# Side-chain substitutions in an antibody Fv modelled against D-alanine–poly(phosphoribitol) ligase subunit 2

The surface covered by the binder comprised a helix bearing both hydrophobic and acidic side chains, the loop leading into it, and a neighbouring stretch of short helical turns. It belonged to D-alanine–poly(phosphoribitol) ligase subunit 2 from Actinomycetes.

Target sequence: MSAAAVHDRVREFVLDSLLLGDADRMPADDDSLLESGVIDSTGILELIEFLEEAFGVHVADDETVPGNLDGINRVVAYVARKQS

Starting Fv: VH: DVQLQESGPSLVKPSQTLSLTCSVTGDFGALGDWSWIRKFPGNRLEYMGYVNDIGRTNYNPSLKSRISITRDTSKNQYYLDLNSVTTEDTATYYCANIIILYWGQGTLVTVSA VL: DIVLTQSPATLSVTPGNSVSLSCRASQSISTKLHWYQQKSHESPRLLIKFAKRLQSGIPSRFSGSGSGTDFTLSINSVETEDFGMYFCQQYKSLPLTFGGGTKLEIK

Modelled complex:
């Protein structure tokens, strides 16, 4: 799957599942999801579930780190590494 | 592997503050909702609250303003303070990371005069 | 708070037989449910996450199913090490809540 297609699906997940359609709260792609208040503990688990279902990747416990998951661009880059 | 270990007193008198420490080893920088959960006599489990990696907290409303959870990232430790305890606070206390779903071994705390 | 009701409270079974444990949520929680086992004097052990995903290292005789409000933990051909307490836990909303547990014991 292309990086642009992954990016679109991740942004859609953030908008629909984490923000429940509130586009005014949409973070910039480099923003921290934690610091912006977009994601909390329940949202991190939803993100992991989404990544595994949508992209067929396995998110290992030692990969559950801010560098991989705490930002739209970080998530997209992480998926790209897992799919290569 | 991440390991969590509770430490603190096993006996606390009513009206005192219960203070516990969770020591985390093997942490690979994991995303953390570093939580306290307790198990009462009779096997009822209660989520108490968490502190996350950016210092935000969430507390169970059942504990109102009695609870404080804090973290010292330089020591890989986080802490529970539960004020004004009564015998109803007698329980086994667990620390847990509720993102990667790892639990400590638990420590029994008895509140008795 | 989302209430999780587990049934039965106690389930007696002969080793080798299969069982199903029920967890019902007071409102829809989609698939946002975990299952734990807890034996005497031990910490909870994660069995199933996201309602149906078997945790690494857990025997394949354990499985989870359901979504919405009705969830089932199944144990195919119960073994003697399986006796103990079983809890469901939801993460749909805070505060996180647990079921009251099912005690699985030898018949």
């Amino acid at each position: 799957m292309s990086a642009a297609a992954v990016h679109d699906r991740v942004r859609e997940f953030v908008l629909d599942s984490l923000l429940l359609g509130d586009a005014d709260r949409m973070p910039a792609d480099d923003d921290s999801l934690l610091e912006s208040g977009v994601i909390d503990s329940t949202g991190i688990l939803e993100l992991i579930e989404f990544l595994e279902e949508a992209f067929g990747v396995h998110v290992a416990d030692d990969e559950t780190v801010p560098g991989n998951l705490d930002g739209i661009n970080r998530v997209v880059a992480y998926v790209a590494r897992k799919q290569s | 592997d991440v390991q969590l270990q509770e430490s603190g007193p096993s006996l606390v008198k009513p009206s005192q503050t219960l203070s516990l420490t969770c020591s985390v080893t093997g942490d690979f920088g994991a995303l953390g909702d570093w939580s306290w959960i307790r198990k009462f006599p009779g096997n009822r489990l209660e989520y108490m609250g968490y502190v996350n990696d950016i210092g935000r907290t969430n507390y169970n409303p059942s504990l109102k303003s009695r609870i404080s959870i804090t973290r010292d990232t330089s020591k890989n430790q986080y802490y529970l303070d539960l004020n004004s305890v009564t015998t109803e606070d007698t329980a086994t206390y667990y620390c847990a990371n509720i993102i990667i779903l790892y639990w400590g071994q638990g420590t029994l705390v008895t509140v008795s005069a | 708070d989302i209430v999780l009701t587990q049934s039965p409270a106690t389930l007696s079974v002969t080793p080798g037989n299969s069982v199903s444990l029920s967890c019902r949520a007071s409102q829809s929680i989609s698939t946002k449910l975990h299952w734990y086992q807890q034996k005497s004097h031990e910490s909870p052990r994660l069995l199933i996450k996201f309602a149906k995903r078997l945790q690494s290292g857990i025997p394949s005789r354990f499985s989870g199913s359901g979504s919405g409000t009705d969830f089932t933990l199944s144990i195919n051909s119960v073994e003697t090490e399986d006796f103990g307490m079983y809890f469901c836990q939801q993460y749909k909303s805070l505060p996180l809540t647990f079921g009251g547990g099912t005690k699985l014991e030898i018949k």

All structures and effects on binding were computed, and none was measured. Binder residues are marked HC (heavy chain) or LC (light chain), and unmarked residues belong to the target. Numbering is sequential along each chain. Each candidate was made from and compared with the working design, the best obtained up to that point.

## 1. HC R56K

HC Arg56, in CDR-H2, hydrogen-bonded to the backbone of Leu34 and Glu35. In the R56K variant, the predicted hold on the target was essentially unchanged, and arginine was retained. Lysine made no persistent contact, suggesting that those bonds contributed little in the starting design.

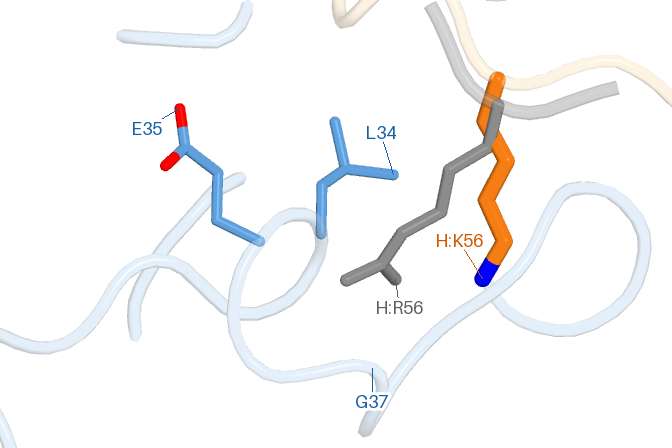
HC R56K beside Leu34, Glu35 and Gly37, with the old side chain gray, the new one orange and target residues blue. These views use one predicted model apiece and draw its polar contacts as dashes; only those that persist from model to model count as bonds in the text.

## 2. HC Y102R

HC Tyr102, in CDR-H3, lay against Asp61 and hydrogen-bonded to it. With Y102R, modelled binding held steady, and tyrosine was kept. Arginine formed a salt bridge with Asp61 while LC Arg53 lost one with Glu53, so gains and losses may have cancelled.

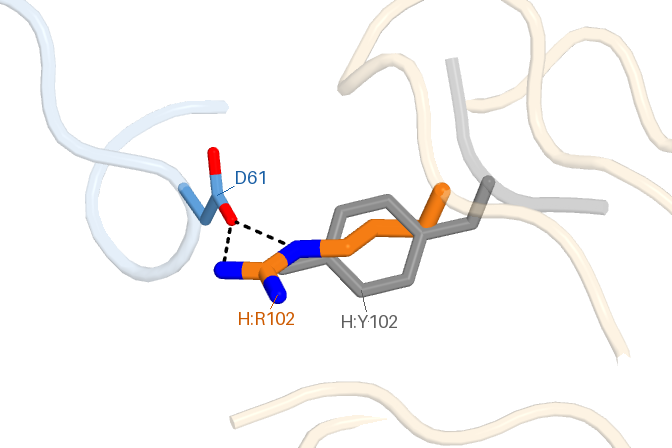
HC Y102R beside target Asp61.

## 3. LC Y91R

LC Tyr91, in CDR-L3, rested on Leu45. Once Y91R was introduced, the binder was predicted to bind far more loosely. It could not be placed reliably on the target, so its contacts were unknown. A charged group was perhaps a poor replacement for a ring against leucine.

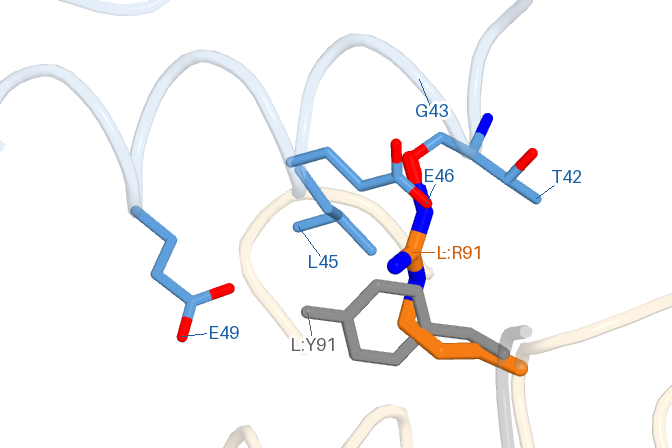
LC Y91R with target Thr42, Leu45, Glu46 and Glu49.

## 4. HC A30V

HC Ala30, in CDR-H1, only grazed Thr64 and Val65. Computed binding strength for the A30V variant seemed higher than for the working design, and the substitution was carried forward. Valine also reached Asp61, but all its contacts remained light and did not clearly explain the gain.

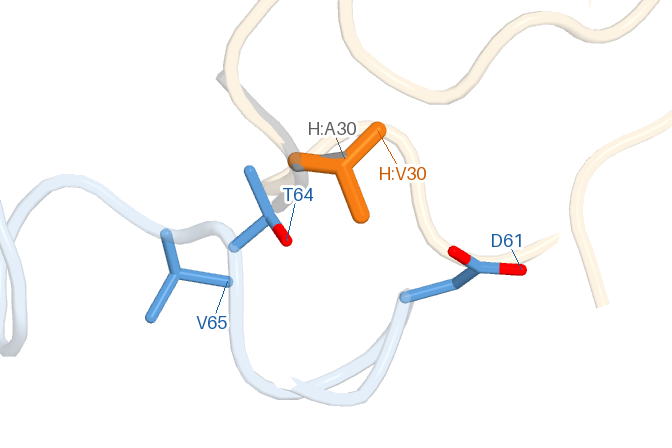
HC A30V near target Asp61, Thr64 and Val65.

## 5. LC K32Y

LC Lys32, in CDR-L1, lay against Glu46 and formed a salt bridge with it. When the binder took on K32Y, its predicted engagement with the target was impaired. Tyrosine contacted Glu46 and Glu49, but the salt bridge disappeared, as did a hydrogen bond from LC Tyr91 to Glu49. This acidic patch probably favored a positive partner.

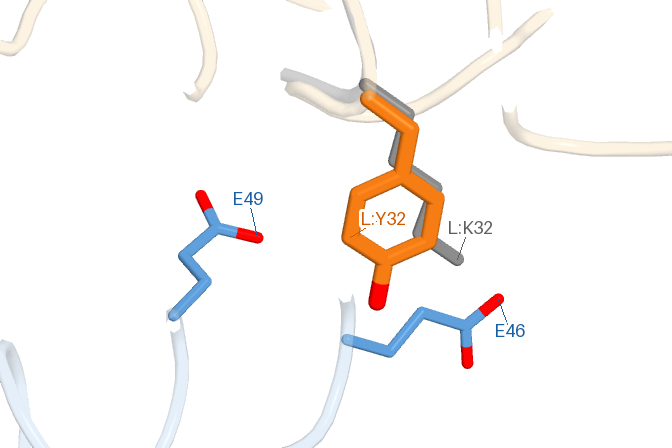
LC K32Y beside target Glu46 and Glu49.

## 6. HC N52S + I54G

In CDR-H2, HC Asn52 had no lasting target contact, whereas HC Ile54 covered Leu34 and Glu35. With N52S + I54G included, the binder was expected to underperform the working design. Neither new residue engaged the target consistently. Lost isoleucine packing was a plausible cause, although the substitutions were not separated.

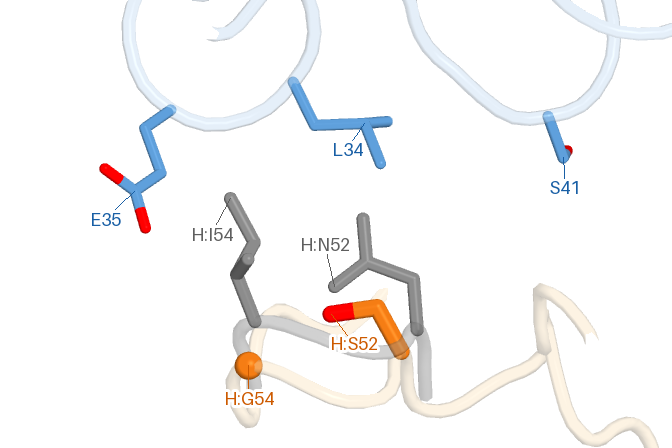
HC N52S + I54G with target Leu34, Glu35 and Ser41.

## 7. HC V30Y + L31M

HC Val30 brushed Asp61, Thr64 and Val65, while HC Leu31 nestled among Ile44, Thr64, Val65, Pro66 and Leu69, sharing a main-chain hydrogen bond with Thr64. In the V30Y + L31M variant, the modelled hold on the target was weaker.

Tyrosine lay against Asp61 and Asp62, and methionine kept the leucine's contacts while adding Leu34 and Asp70. The broader contact did not explain the decline. Extra bulk or flexibility may have carried a cost, but neither substitution could be singled out.

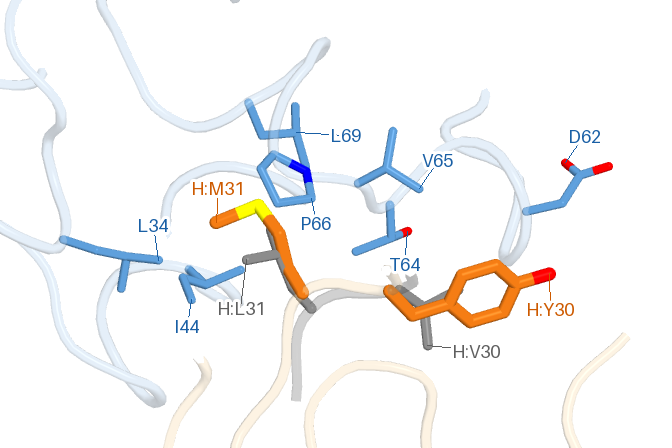
HC V30Y + L31M with target Leu34, Ile44, Asp62, Thr64, Val65, Pro66 and Leu69.

## 8. HC V30Q

HC Val30, in light contact with Asp61, Thr64 and Val65, was next replaced alone. With V30Q, predicted binding weakened. Glutamine skimmed the same residues plus Asp62 and Pro66 without settling against any. A compact, nonpolar side chain may have suited this position better than a flexible, polar one.

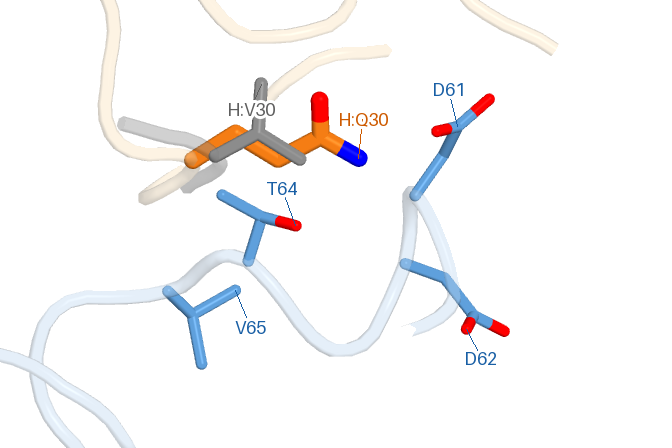
HC V30Q near target Asp61, Asp62, Thr64 and Val65.

## 9. HC D33A

HC Asp33, in CDR-H1, sat against Ser41 and hydrogen-bonded to it. Once D33A was introduced, the binder was predicted to bind more tightly, and this candidate became the working design. Alanine scarcely reached Ser41. Carboxylates are costly to remove from water, and near an acidic target that cost may have outweighed the hydrogen bond.

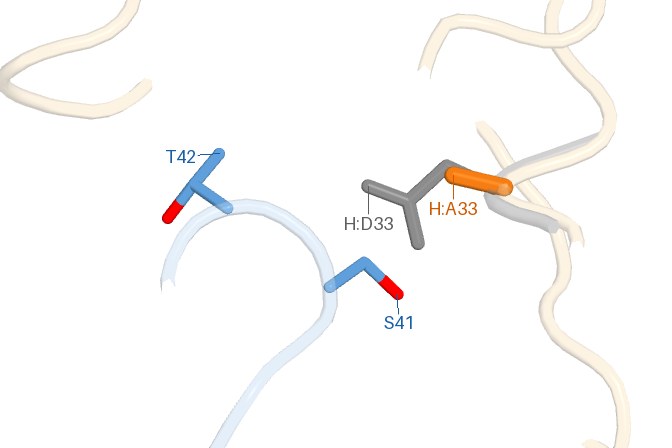
HC D33A beside target Ser41 and Thr42.

## 10. HC I54Y + LC Y91F

HC Ile54 covered Leu34 and Glu35, and LC Tyr91 rested on Leu45 while hydrogen-bonding to Glu49. Computed binding strength for HC I54Y + LC Y91F seemed higher than for the working design, and both substitutions were carried forward.

HC Tyr54 kept the earlier packing, extended it to Asp70, and hydrogen-bonded to Ser32 and Asp70. LC Phe91 gave up the Glu49 bond and lay against Leu45 and Glu46. New hydrogen bonds also linked HC Tyr50 to the Ser41 backbone, HC Asn52 to Ser41, and HC Arg56 to the Ser36 backbone, although HC Ile99 lost its packing against Ser41. The richer CDR-H2 network offered a plausible explanation, but neither substitution was tested alone.

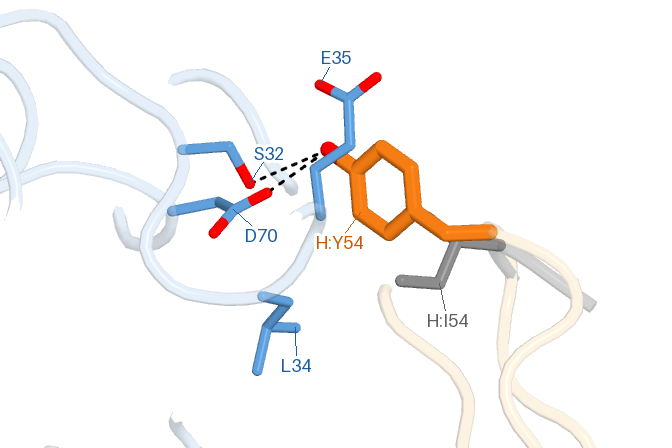
HC I54Y with target Ser32, Leu34, Glu35 and Asp70.

## 11. LC F91W

LC Phe91 lay against Leu45 and Glu46. When the binder took on F91W, its modelled engagement was impaired. Tryptophan additionally reached Glu49, but HC Tyr54 lost its bond to Ser32, and HC Arg56 lost its bond and packing with Ser36. The larger ring may have shifted the binder enough to disturb CDR-H2.

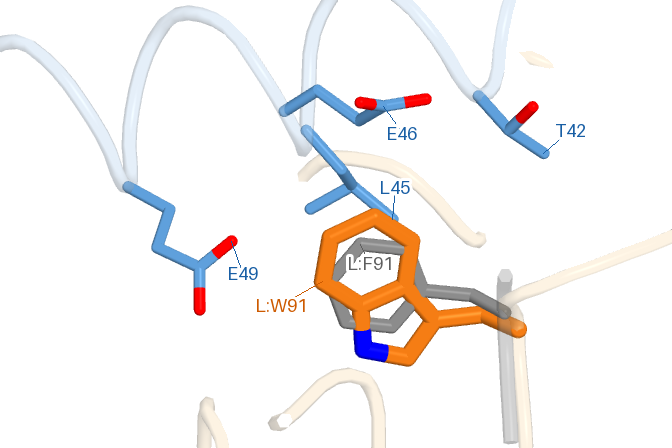
LC F91W with target Thr42, Leu45, Glu46 and Glu49.

## 12. HC R56D + LC R53Q

HC Arg56 hydrogen-bonded to the backbone of Glu35 and Ser36 and lay along Ser36 and Gly37. LC Arg53, in CDR-L2, formed a salt bridge with Glu52. As long as both substitutions were included, the binder was expected to underperform the working design.

Aspartate only grazed Leu34, and glutamine made a hydrogen bond to Glu52. HC Tyr54 lost its Ser32 bond, and LC Leu94 its packing against Asp40. The combined shift toward negative charge probably suited this acidic surface poorly.

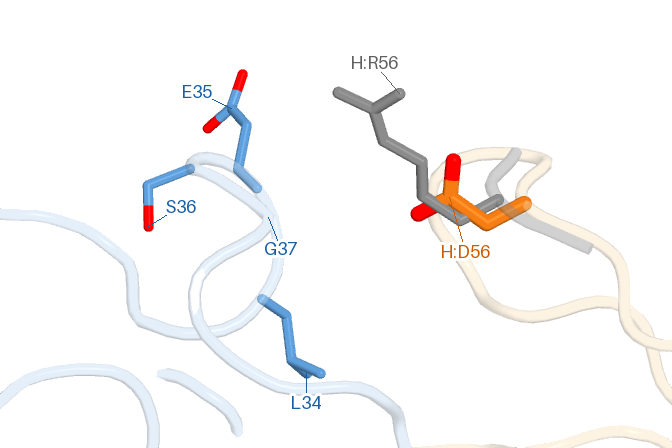
HC R56D beside target Leu34, Glu35, Ser36 and Gly37.

## 13. HC G29R + G32N

In CDR-H1, HC Gly29 lightly touched Val65 and Pro66, and HC Gly32 brushed Ser41. In the G29R + G32N variant, the predicted hold was weaker. Arginine merely skimmed Asp62, Val65 and Pro66, asparagine found no stable partner, and HC Tyr54 lost its Ser32 bond. Glycine permits unusual backbone angles, so either replacement might have strained the loop.

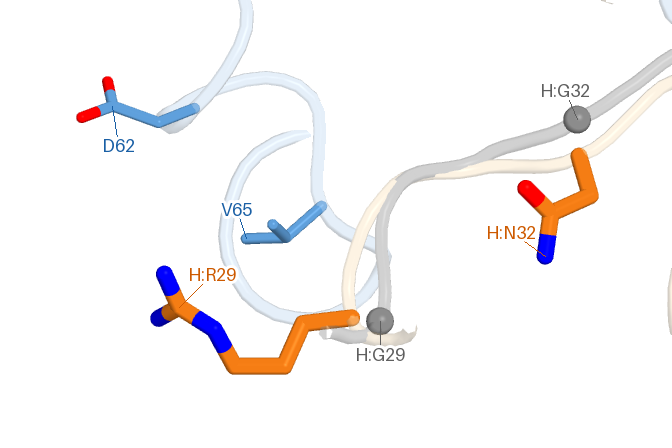
HC G29R + G32N near target Asp62 and Val65.

## 14. LC L96I

LC Leu96, in CDR-L3, made marginal contact with Thr42. With L96I, computed binding held steady, and leucine was retained. Isoleucine touched Thr42 just as lightly, so the change in branching probably mattered little.

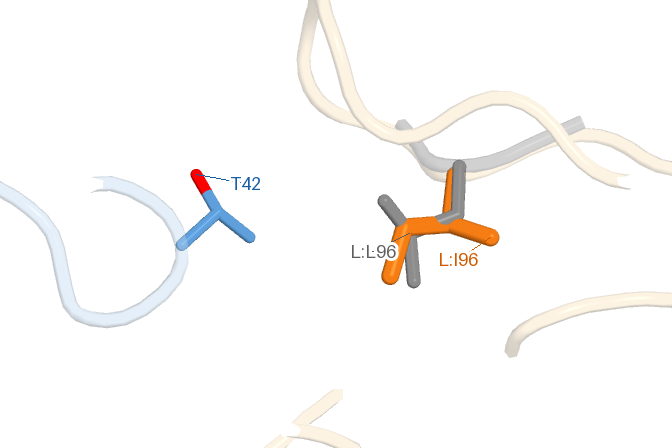
LC L96I beside target Thr42.

## 15. HC Y54N

HC Tyr54 covered Leu34, Glu35 and Asp70 and hydrogen-bonded to Ser32 and Asp70. Once Y54N was introduced, the binder was predicted to bind more loosely. Asparagine only brushed Leu34 and Glu35. HC Tyr50 and HC Arg56 lost their bonds to the target backbone, although HC Ile99 regained packing against Ser41. Polarity alone apparently could not replace the ring's reach and surface.

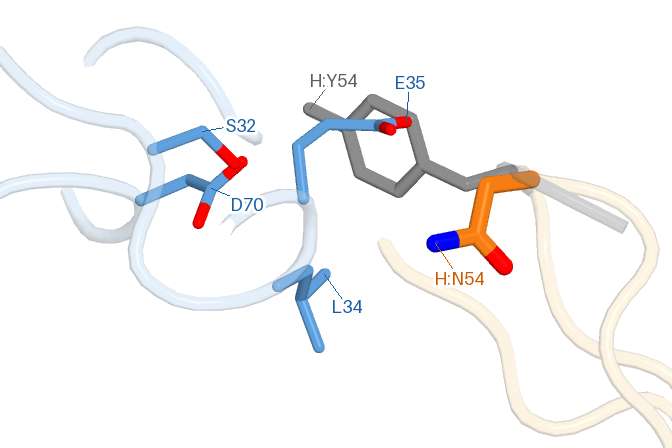
HC Y54N with target Ser32, Leu34, Glu35 and Asp70.

## 16. LC T31R + L94Y

LC Thr31 hydrogen-bonded to Glu49, and LC Leu94 rested on Asp40 and Thr42. Computed binding strength for T31R + L94Y seemed far lower than for the working design.

Arginine hardly reached Glu49 and Glu53, while tyrosine kept the leucine's partners. Hydrogen bonds from HC Tyr50 and HC Asn52 to Ser41, and from HC Tyr54 to Ser32, disappeared. Added bulk at either position may have displaced the heavy chain.

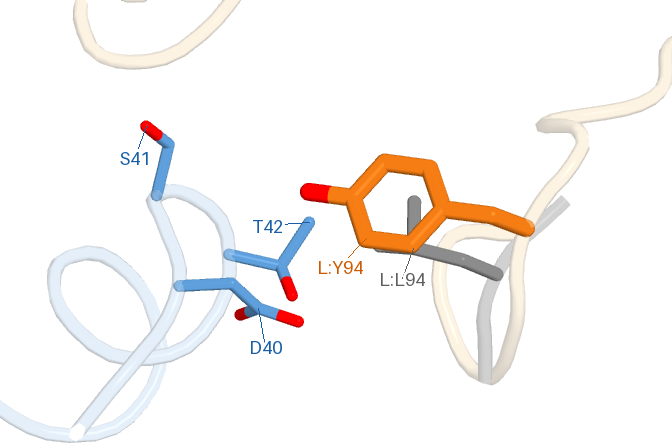
LC L94Y beside target Asp40, Ser41 and Thr42.

## 17. HC L31I

HC Leu31 sat among Ile44, Thr64, Val65, Pro66 and Leu69, with a main-chain hydrogen bond to Thr64. When the binder took on L31I, its predicted engagement was preserved, and leucine was kept. Isoleucine reproduced all these contacts. HC Val30 gained packing against Thr64 and HC Ile99 against Ser41, while LC Leu94 lost it against Thr42. The patch appeared to accept either isomer.

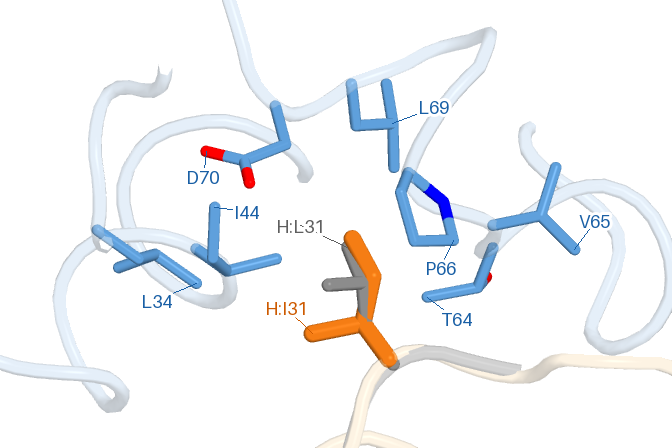
HC L31I with target Ile44, Thr64, Val65, Pro66 and Leu69.

## The resulting design and the target's preferences

The best design was candidate 10, which carried HC A30V + D33A + I54Y and LC Y91F. It was predicted to bind far better than the starting Fv, and its interface was modelled with confidence.

Final Fv: VH: DVQLQESGPSLVKPSQTLSLTCSVTGDFGVLGAWSWIRKFPGNRLEYMGYVNDYGRTNYNPSLKSRISITRDTSKNQYYLDLNSVTTEDTATYYCANIIILYWGQGTLVTVSA VL: DIVLTQSPATLSVTPGNSVSLSCRASQSISTKLHWYQQKSHESPRLLIKFAKRLQSGIPSRFSGSGSGTDFTLSINSVETEDFGMYFCQQFKSLPLTFGGGTKLEIK

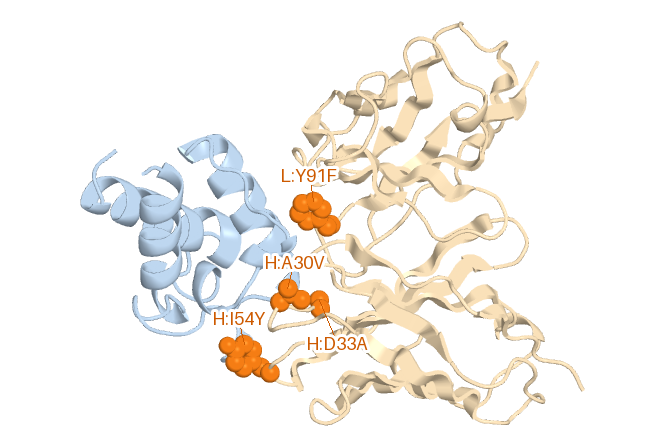
The whole final complex, with the target pale blue, the binder pale orange and side chains differing from the start as orange spheres.

On the heavy chain, the predictions favored leucine or isoleucine at HC 31, against the largely hydrophobic patch around Ile44, Val65, Pro66 and Leu69. Nearby, they preferred valine at HC 30 and alanine over aspartate at HC 33. Tyrosine at HC 54 combined packing with hydrogen bonds to Ser32 and Asp70, alongside bonds from HC Tyr50, HC Asn52 and HC Arg56. Either tyrosine or arginine served at HC 102, opposite Asp61.

On the light chain, they favored a phenylalanine-sized ring at LC 91 over Leu45, which LC Phe50 also covered. The helix glutamates were met by positive or polar partners: LC Lys32, LC Arg53 and LC Thr31.

The predictions disfavored arginine or tryptophan at LC 91, tyrosine at LC 32, glutamine at HC 30 and a short side chain at HC 54. They also disfavored paired substitutions that made the binder more negative, replaced the CDR-H1 glycines, or enlarged the residues at HC 30 and 31 or LC 31 and 94. Overall, suitable size and charge appeared to matter more than touching additional target residues.